Designing a minibinder against the RecQ helicase

The target is the DNA helicase RecQ from Deinococcus, possibly a single domain of it: GSHNADLSEALRELRRELMKETGYSAFVVFTNATLEALAARQPRTLAELAEVPGLGEKRIEAYGERILDAINTVLDG

The starting minibinder is: SEEVEELERELRSLLRALRRKLEDGRPMTRAFARRQFRVIFHIREVPPPGEASPEIQRLIRQLDEVDDAYHAANPGAGENFGDDEDEEE

Predicted structure:
Amino acid sequence: GSHNADLSEALRELRRELMKETGYSAFVVFTNATLEALAARQPRTLAELAEVPGLGEKRIEAYGERILDAINTVLDG
Amino acid sequence: SEEVEELERELRSLLRALRRKLEDGRPMTRAFARRQFRVIFHIREVPPPGEASPEIQRLIRQLDEVDDAYHAANPGAGENFGDDEDEEE
Repeated sequence: GSHNADLSEALRELRRELMKETGYSAFVVFTNATLEALAARQPRTLAELAEVPGLGEKRIEAYGERILDAINTVLDG
Repeated sequence: SEEVEELERELRSLLRALRRKLEDGRPMTRAFARRQFRVIFHIREVPPPGEASPEIQRLIRQLDEVDDAYHAANPGAGENFGDDEDEEE
């Protein structure tokens, strides 16, 4: 729906921020496939986030709450 | 170093697979997304990108480019992964 495009934009912005912080390229932070899955599935909790293919415990630990904050901000705003 | 050589092999293999998916118009599968994750996790256990070998840095740049090209040609490919298995043998 309309939130998918807004979520994709917010997640790309978050990925750019993470790239600056970590020194990793976009692919290493999270792939476009993962970004699209996040935008489509719209996880609202860490448990839901853990079900997204291509995310694992280390990435959820490192970025998980920031990912959820970005999603919740778009969906609640 | 054996760990660096293994990562290089993994990156080359992933790059070839993604290029093939782009060329053949093949879907992004759940198994392939997990494969990308495992390779990325391995990258994070090696020294940070600024300390990675020139070859690893080159392979990662190429993966960025092909991933962008794949998703430009296949919008929404990650929204609903296909079957649990990768269609590659």

Every structure and binding effect described here is a computational prediction, not a measurement.

What happens when the binder takes the mutation D64E? The modelled interface deteriorates. D64, in helix 3, hydrogen-bonds to target S25 and the backbone of target F27. Glutamate trades these bonds for one to the backbone of target A26, while resting against F27, and binder D67 loses part of its hold on target N32. The extra methylene probably carries the carboxylate past its best position. The starting design remains the parent sequence.

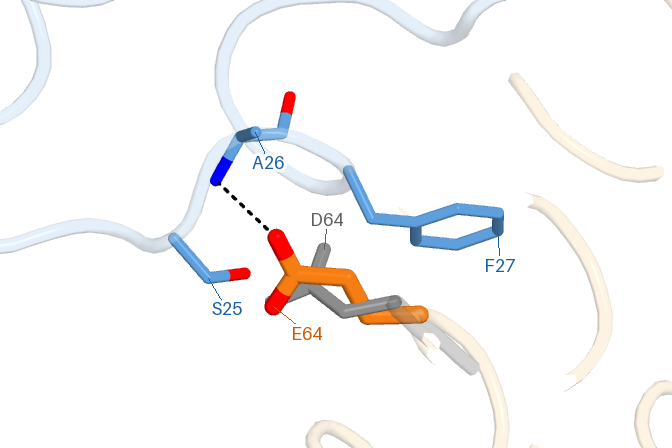
D64E beside target S25, A26 and F27, with the old side chain gray, the new one orange and target residues blue. Here and below, any dashes link polar atoms that lie close in one sampled model; the description keeps to bonds found in a majority of the models.

How does a candidate with L18Y, R30E and A33V fare? It is a far better predicted binder and becomes the parent sequence. In helix 1, Y18 reaches target F27, where leucine made no lasting contact. In helix 2, positions 30 and 33 still lie against target P53, and E30 adds a salt bridge to target R41. Charge pairing and extra nonpolar contact could both help, but the credit cannot be divided.

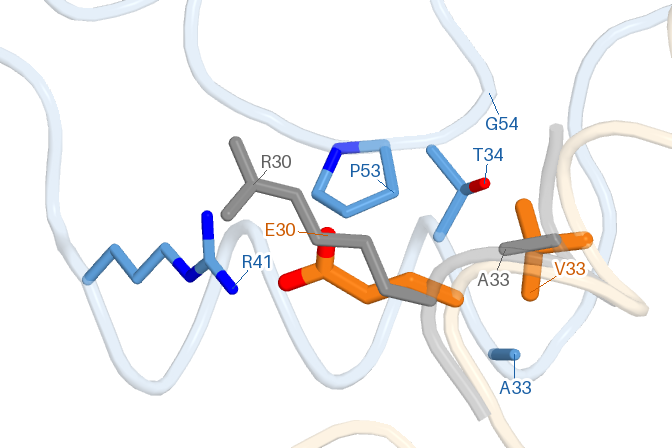
A33V and R30E near target A33, T34, R41, P53 and G54.

What follows from E30D, V46F and D68S? This candidate is predicted to bind more weakly and is dropped. The shorter D30 loses target R41 and P53. Loop residue V46 had a backbone hydrogen bond to target Y24, which F46 lacks, and S68 only grazes target N32, to which aspartate was hydrogen-bonded. Any of these could contribute.

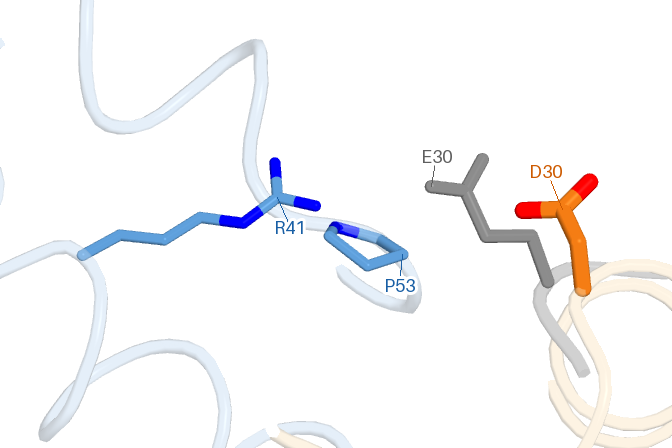
E30D with target R41 and P53.

What does D64E do in the current parent sequence? Again there is a predicted loss, so D64 stays. Glutamate touches target F27 but gives up the hydrogen bonds to S25 and the F27 backbone, and binder L14 slips off F27. The same result in both backgrounds suggests that this site needs aspartate's length as well as its charge.

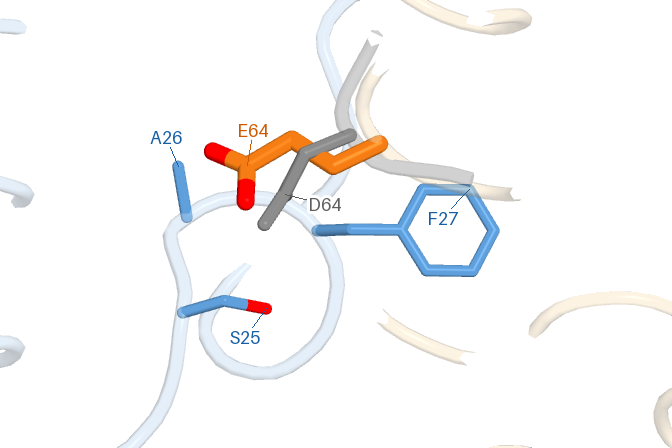
D64E next to target S25, A26 and F27.

How do E30D, D68E and P75E work out together? The modelled interface deteriorates sharply, and none is kept. E68 retains the hydrogen bond to target N32 and gains salt bridges to target R12 and R15. However, D30 again loses target R41, E75 lacks proline's faint contact with target E36, and the backbone of binder residues 76 to 78 lets go of E36. Placing an acid near E36 may be unfavorable, and new salt bridges evidently do not guarantee a predicted gain.

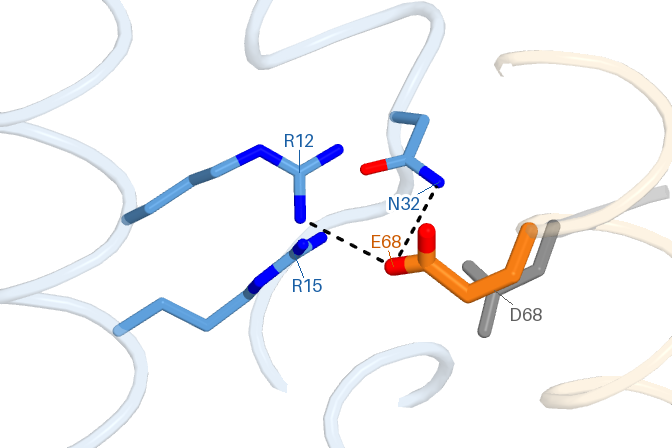
D68E with target R12, R15 and N32.

What is the effect of D67H alone? The result is a poorer predicted binder, and D67 is retained. In helix 3, this aspartate touches target F27 and hydrogen-bonds to both the side chain and backbone of target N32. Histidine adds contact with target T31 but keeps only the backbone bond, and neighboring D68 also loses its bond to N32. The larger ring probably disturbs a closely fitted polar network.

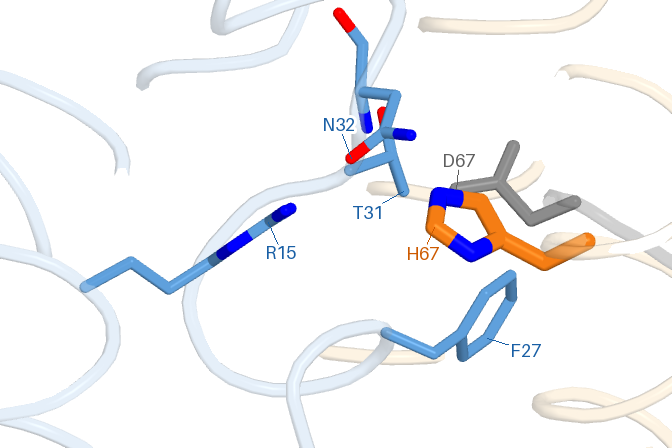
D67H among target R15, F27, T31 and N32.

Where do F41Y, E45N and G78D lead? They bring a large predicted loss and are discarded. Binder residue 41 moves from target R59 to hydrogen-bond with target K58, while N45 gives up glutamate's salt bridge to that lysine. D78 loses glycine's backbone bond to target E36 and merely brushes target N4. Binder E30 also detaches. Removing an acid beside a lysine and adding one near a glutamate are both plausible causes.

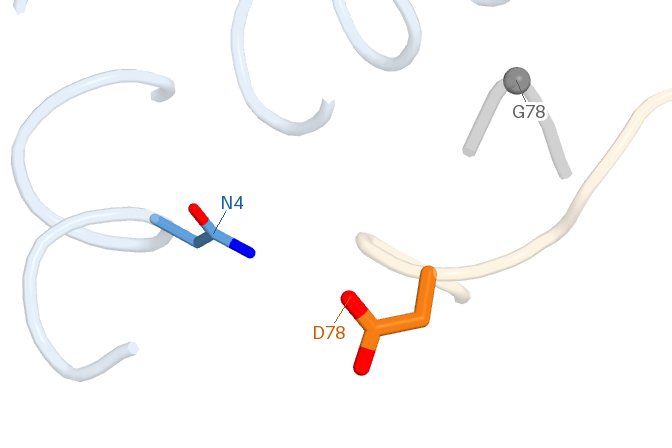
G78D and target N4, with the old binder laid onto the new pose.

What about V33M? The candidate is predicted to bind more weakly, so valine stays. Methionine keeps valine's contact with target P53 and also reaches target A33, but the salt bridge between binder E30 and target R41 disappears. The longer side chain may shift this end of helix 2 enough to outweigh the added contact.

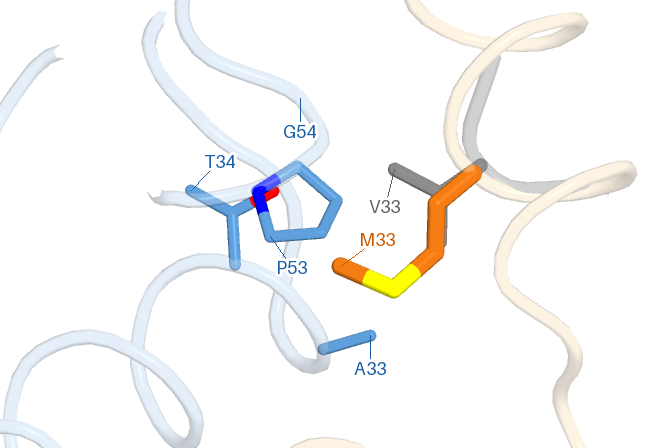
V33M near target A33, T34, P53 and G54.

How does the combination Y18I, V46W and D67T turn out? It is a much poorer predicted binder and is rejected. The model cannot place it reliably on the target, so its contacts cannot be read. In the parent sequence, Y18 touches target F27, the V46 backbone bonds to target Y24, and D67 bonds to target N32. The D67H result makes position 67 a suspect, without proving it responsible.

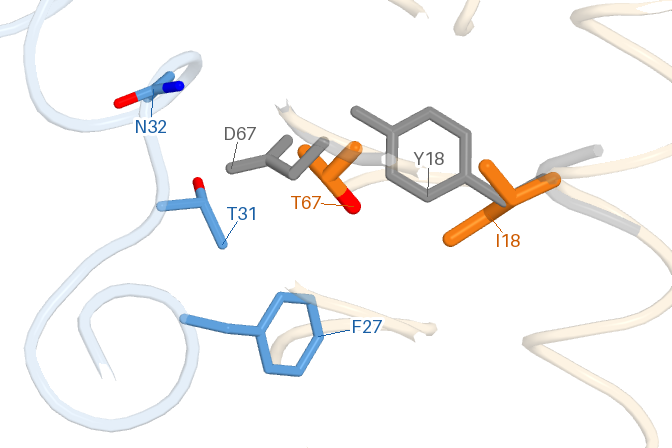
D67T and Y18I with target F27, T31 and N32.

What does D68N do? Predicted binding is essentially unchanged, and the parent sequence stands. Asparagine is nearly the same size as aspartate and preserves the hydrogen bond to target N32. The negative charge here therefore seems dispensable.

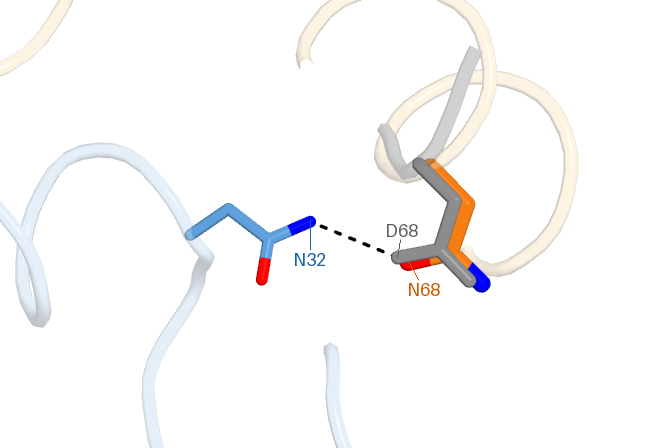
D68N beside target N32.

And the loop mutation A77V? The modelled interface is about as good as before, and alanine is kept. Valine settles against target A33, while the backbone bonds from binder residues 76 to 78 to target E36 vanish. Either the nonpolar contact compensates or those bonds contribute little.

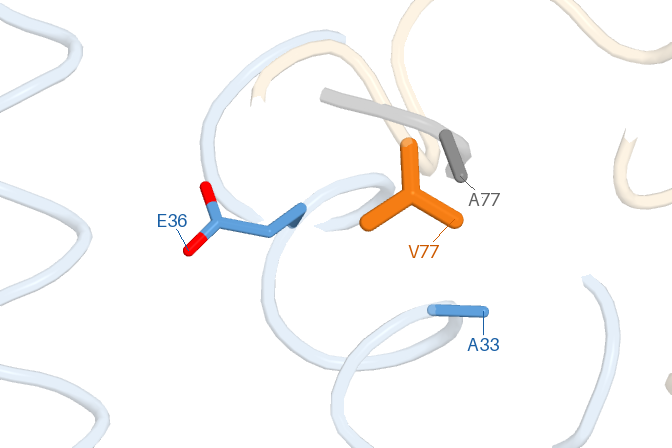
A77V with target A33 and E36.

What comes of pairing I40E with A77E? The pair gives a predicted loss and is not carried forward. In helix 2, E40 still touches target F27 and gains a salt bridge to target R59. E77 exchanges its backbone bond to target E36 for contact with target N32 and A33, and binder I60 leaves target V28. Partly burying a charge beside F27 may cost more than the salt bridge returns, though E77 could also be responsible.

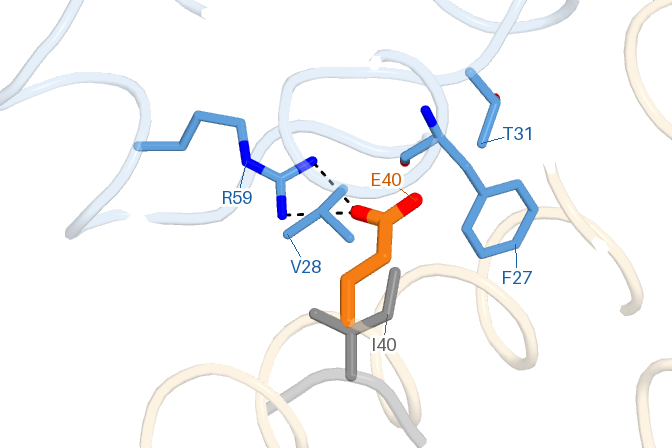
I40E among target F27, V28, T31 and R59.

How does F41E fare on its own? The modelled interface improves, and this candidate becomes the parent sequence. Phenylalanine lay against target R59, whereas glutamate has no persistent partner. Elsewhere, binder I43 gains target V28 and binder R44 and P49 gain target Y24, while a few other contacts fade. These shifts do not clearly explain the result, but an acid plausibly suits the positive surroundings of target K58 and R59 better than a ring does.

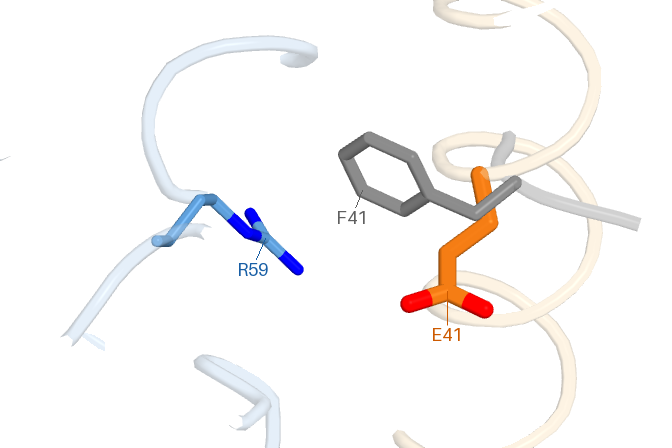
F41E near target R59.

What happens with I40Y and R44W? Predicted binding is far weaker, so both are dropped. Isoleucine touched target F27 and V28; tyrosine leaves V28, bonds to the F27 backbone and reaches target T31 and R59. W44 extends arginine's contact with target Y24 to K58, R59, A62 and Y63. The binder's loop meanwhile loses bonds to target E36. Despite their wider reach, these bulky rings together may keep helix 2 from seating well.

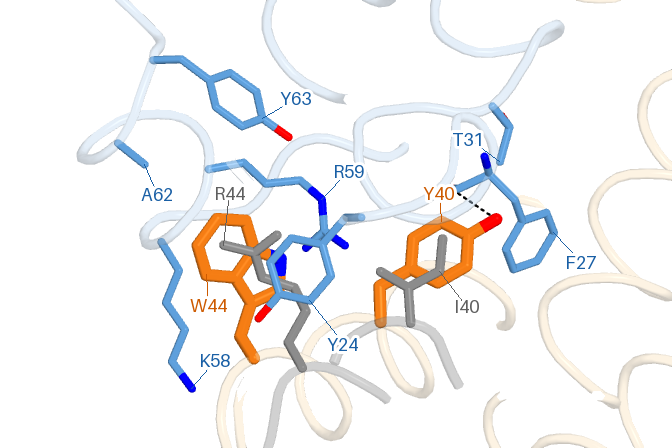
R44W and I40Y with target Y24, F27, T31, K58, R59, A62 and Y63.

What is the outcome of D64V, D67L and G78E? A large predicted loss rules this candidate out, and no trustworthy binding arrangement emerges. Valine and leucine cannot make the side-chain hydrogen bonds that the aspartates offered to target S25, F27 and N32. That is a likely cause, although replacing the glycine next to target E36 may add to it.

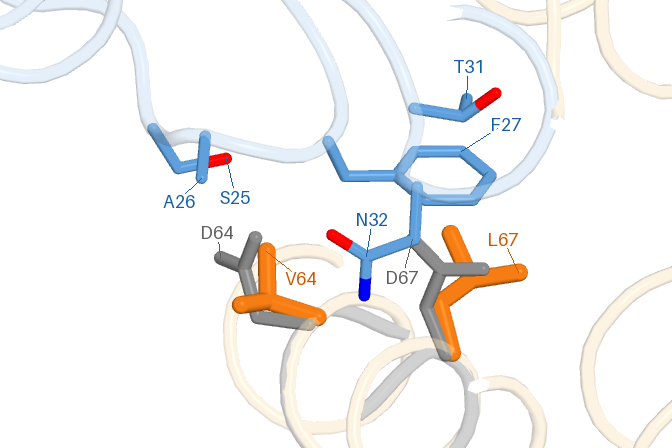
D67L and D64V near target S25, A26, F27, T31 and N32, with the variant laid onto the earlier design's pose.

How do L14I, R44Y and P49Q compare with the parent sequence? Predicted binding stays about level, and they are not adopted. I14 touches target F27 as leucine did. Y44 keeps target Y24, adds contact with V28 and R59, and hydrogen-bonds to Y63 and the V28 backbone. Q49 retains only a trace of proline's contact with target G23 and Y24. Gains and losses may cancel, but position 44 can apparently accommodate a ring.

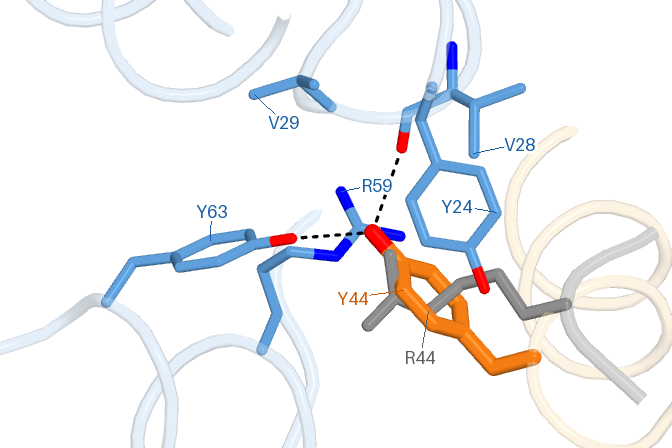
R44Y among target Y24, V28, V29, R59 and Y63.

What do F37S and R44I bring? The candidate is predicted to bind more tightly and becomes the parent sequence. F37, in helix 2, lay over the target loop formed by G54, L55 and G56. Serine still touches G54 and hydrogen-bonds to the G56 backbone and to target R59. I44 keeps target Y24 and adds R59, while binder E30 and R34 gain contact with target P53. A small hydroxyl may suit the exposed backbone, and removing arginine may ease repulsion from R59, though neither mutation is tested alone.

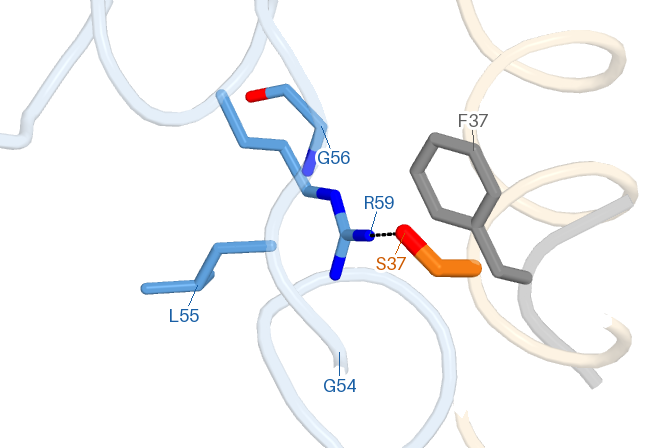
F37S with target G54, L55, G56 and R59.

What does Q36T change? The modelled interface neither improves nor deteriorates appreciably, so glutamine stays. Threonine touches target F27 just as glutamine does. Binder E30 loses its salt bridge and D64 its bond to the backbone of target A26, which suggests that neither is indispensable.

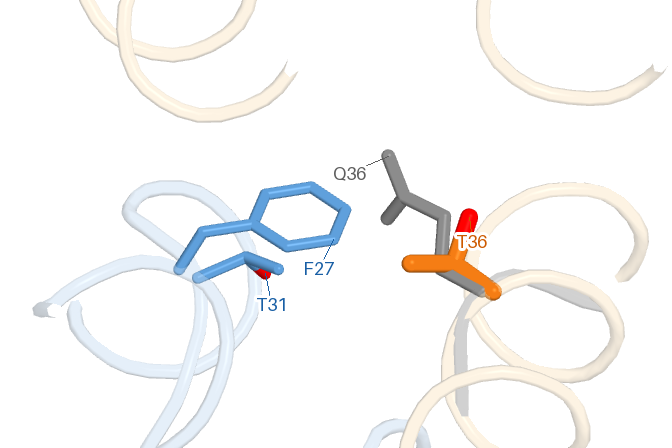
Q36T beside target F27 and T31.

The best design overall carries L18Y, R30E, A33V, F37S, F41E and R44I. It is a far better predicted binder than the start, with a confidently modelled interface: SEEVEELERELRSLLRAYRRKLEDGRPMTEAFVRRQSRVIEHIIEVPPPGEASPEIQRLIRQLDEVDDAYHAANPGAGENFGDDEDEEE

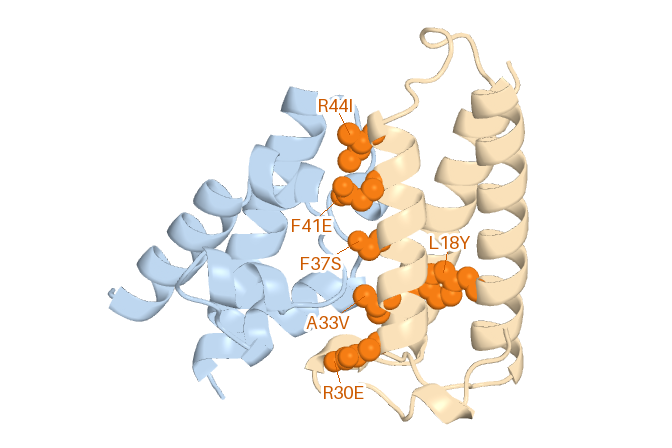
The whole final complex, with the target pale blue, the binder pale orange and side chains that differ from the start as orange spheres.

The predictions favor a binder that surrounds target F27 and V28 with mostly nonpolar side chains, here L14, I40, I43, I60 and L63. Beside this patch, they favor aspartate at binder positions 64 and 67, bonding to target S25, N32 and nearby backbone. Position 68 accepts aspartate or asparagine. Binder H71 and the following loop meet target E36, although the loop's hydrogen bonds appear replaceable.

Along helix 2, the predictions favor glutamate at 30 for target R41, a compact valine at 33 against target P53, serine at 37 for the G56 backbone, and isoleucine at 44 between target Y24 and R59. Of these, serine, isoleucine and glutamate 30 are supported only in combination with other mutations. Glutamate at 41 helps on its own, and in the final model it forms a salt bridge with target R59 and bonds to the K58 backbone.

The predictions disfavor lengthening D64, replacing D67 and putting methionine at 33. Less certainly, they also disfavor shortening E30, placing a charge or large ring at 40, and adding acids to the loop near target E36. Throughout, they seem to reward a fitting size and charge more than additional contacts.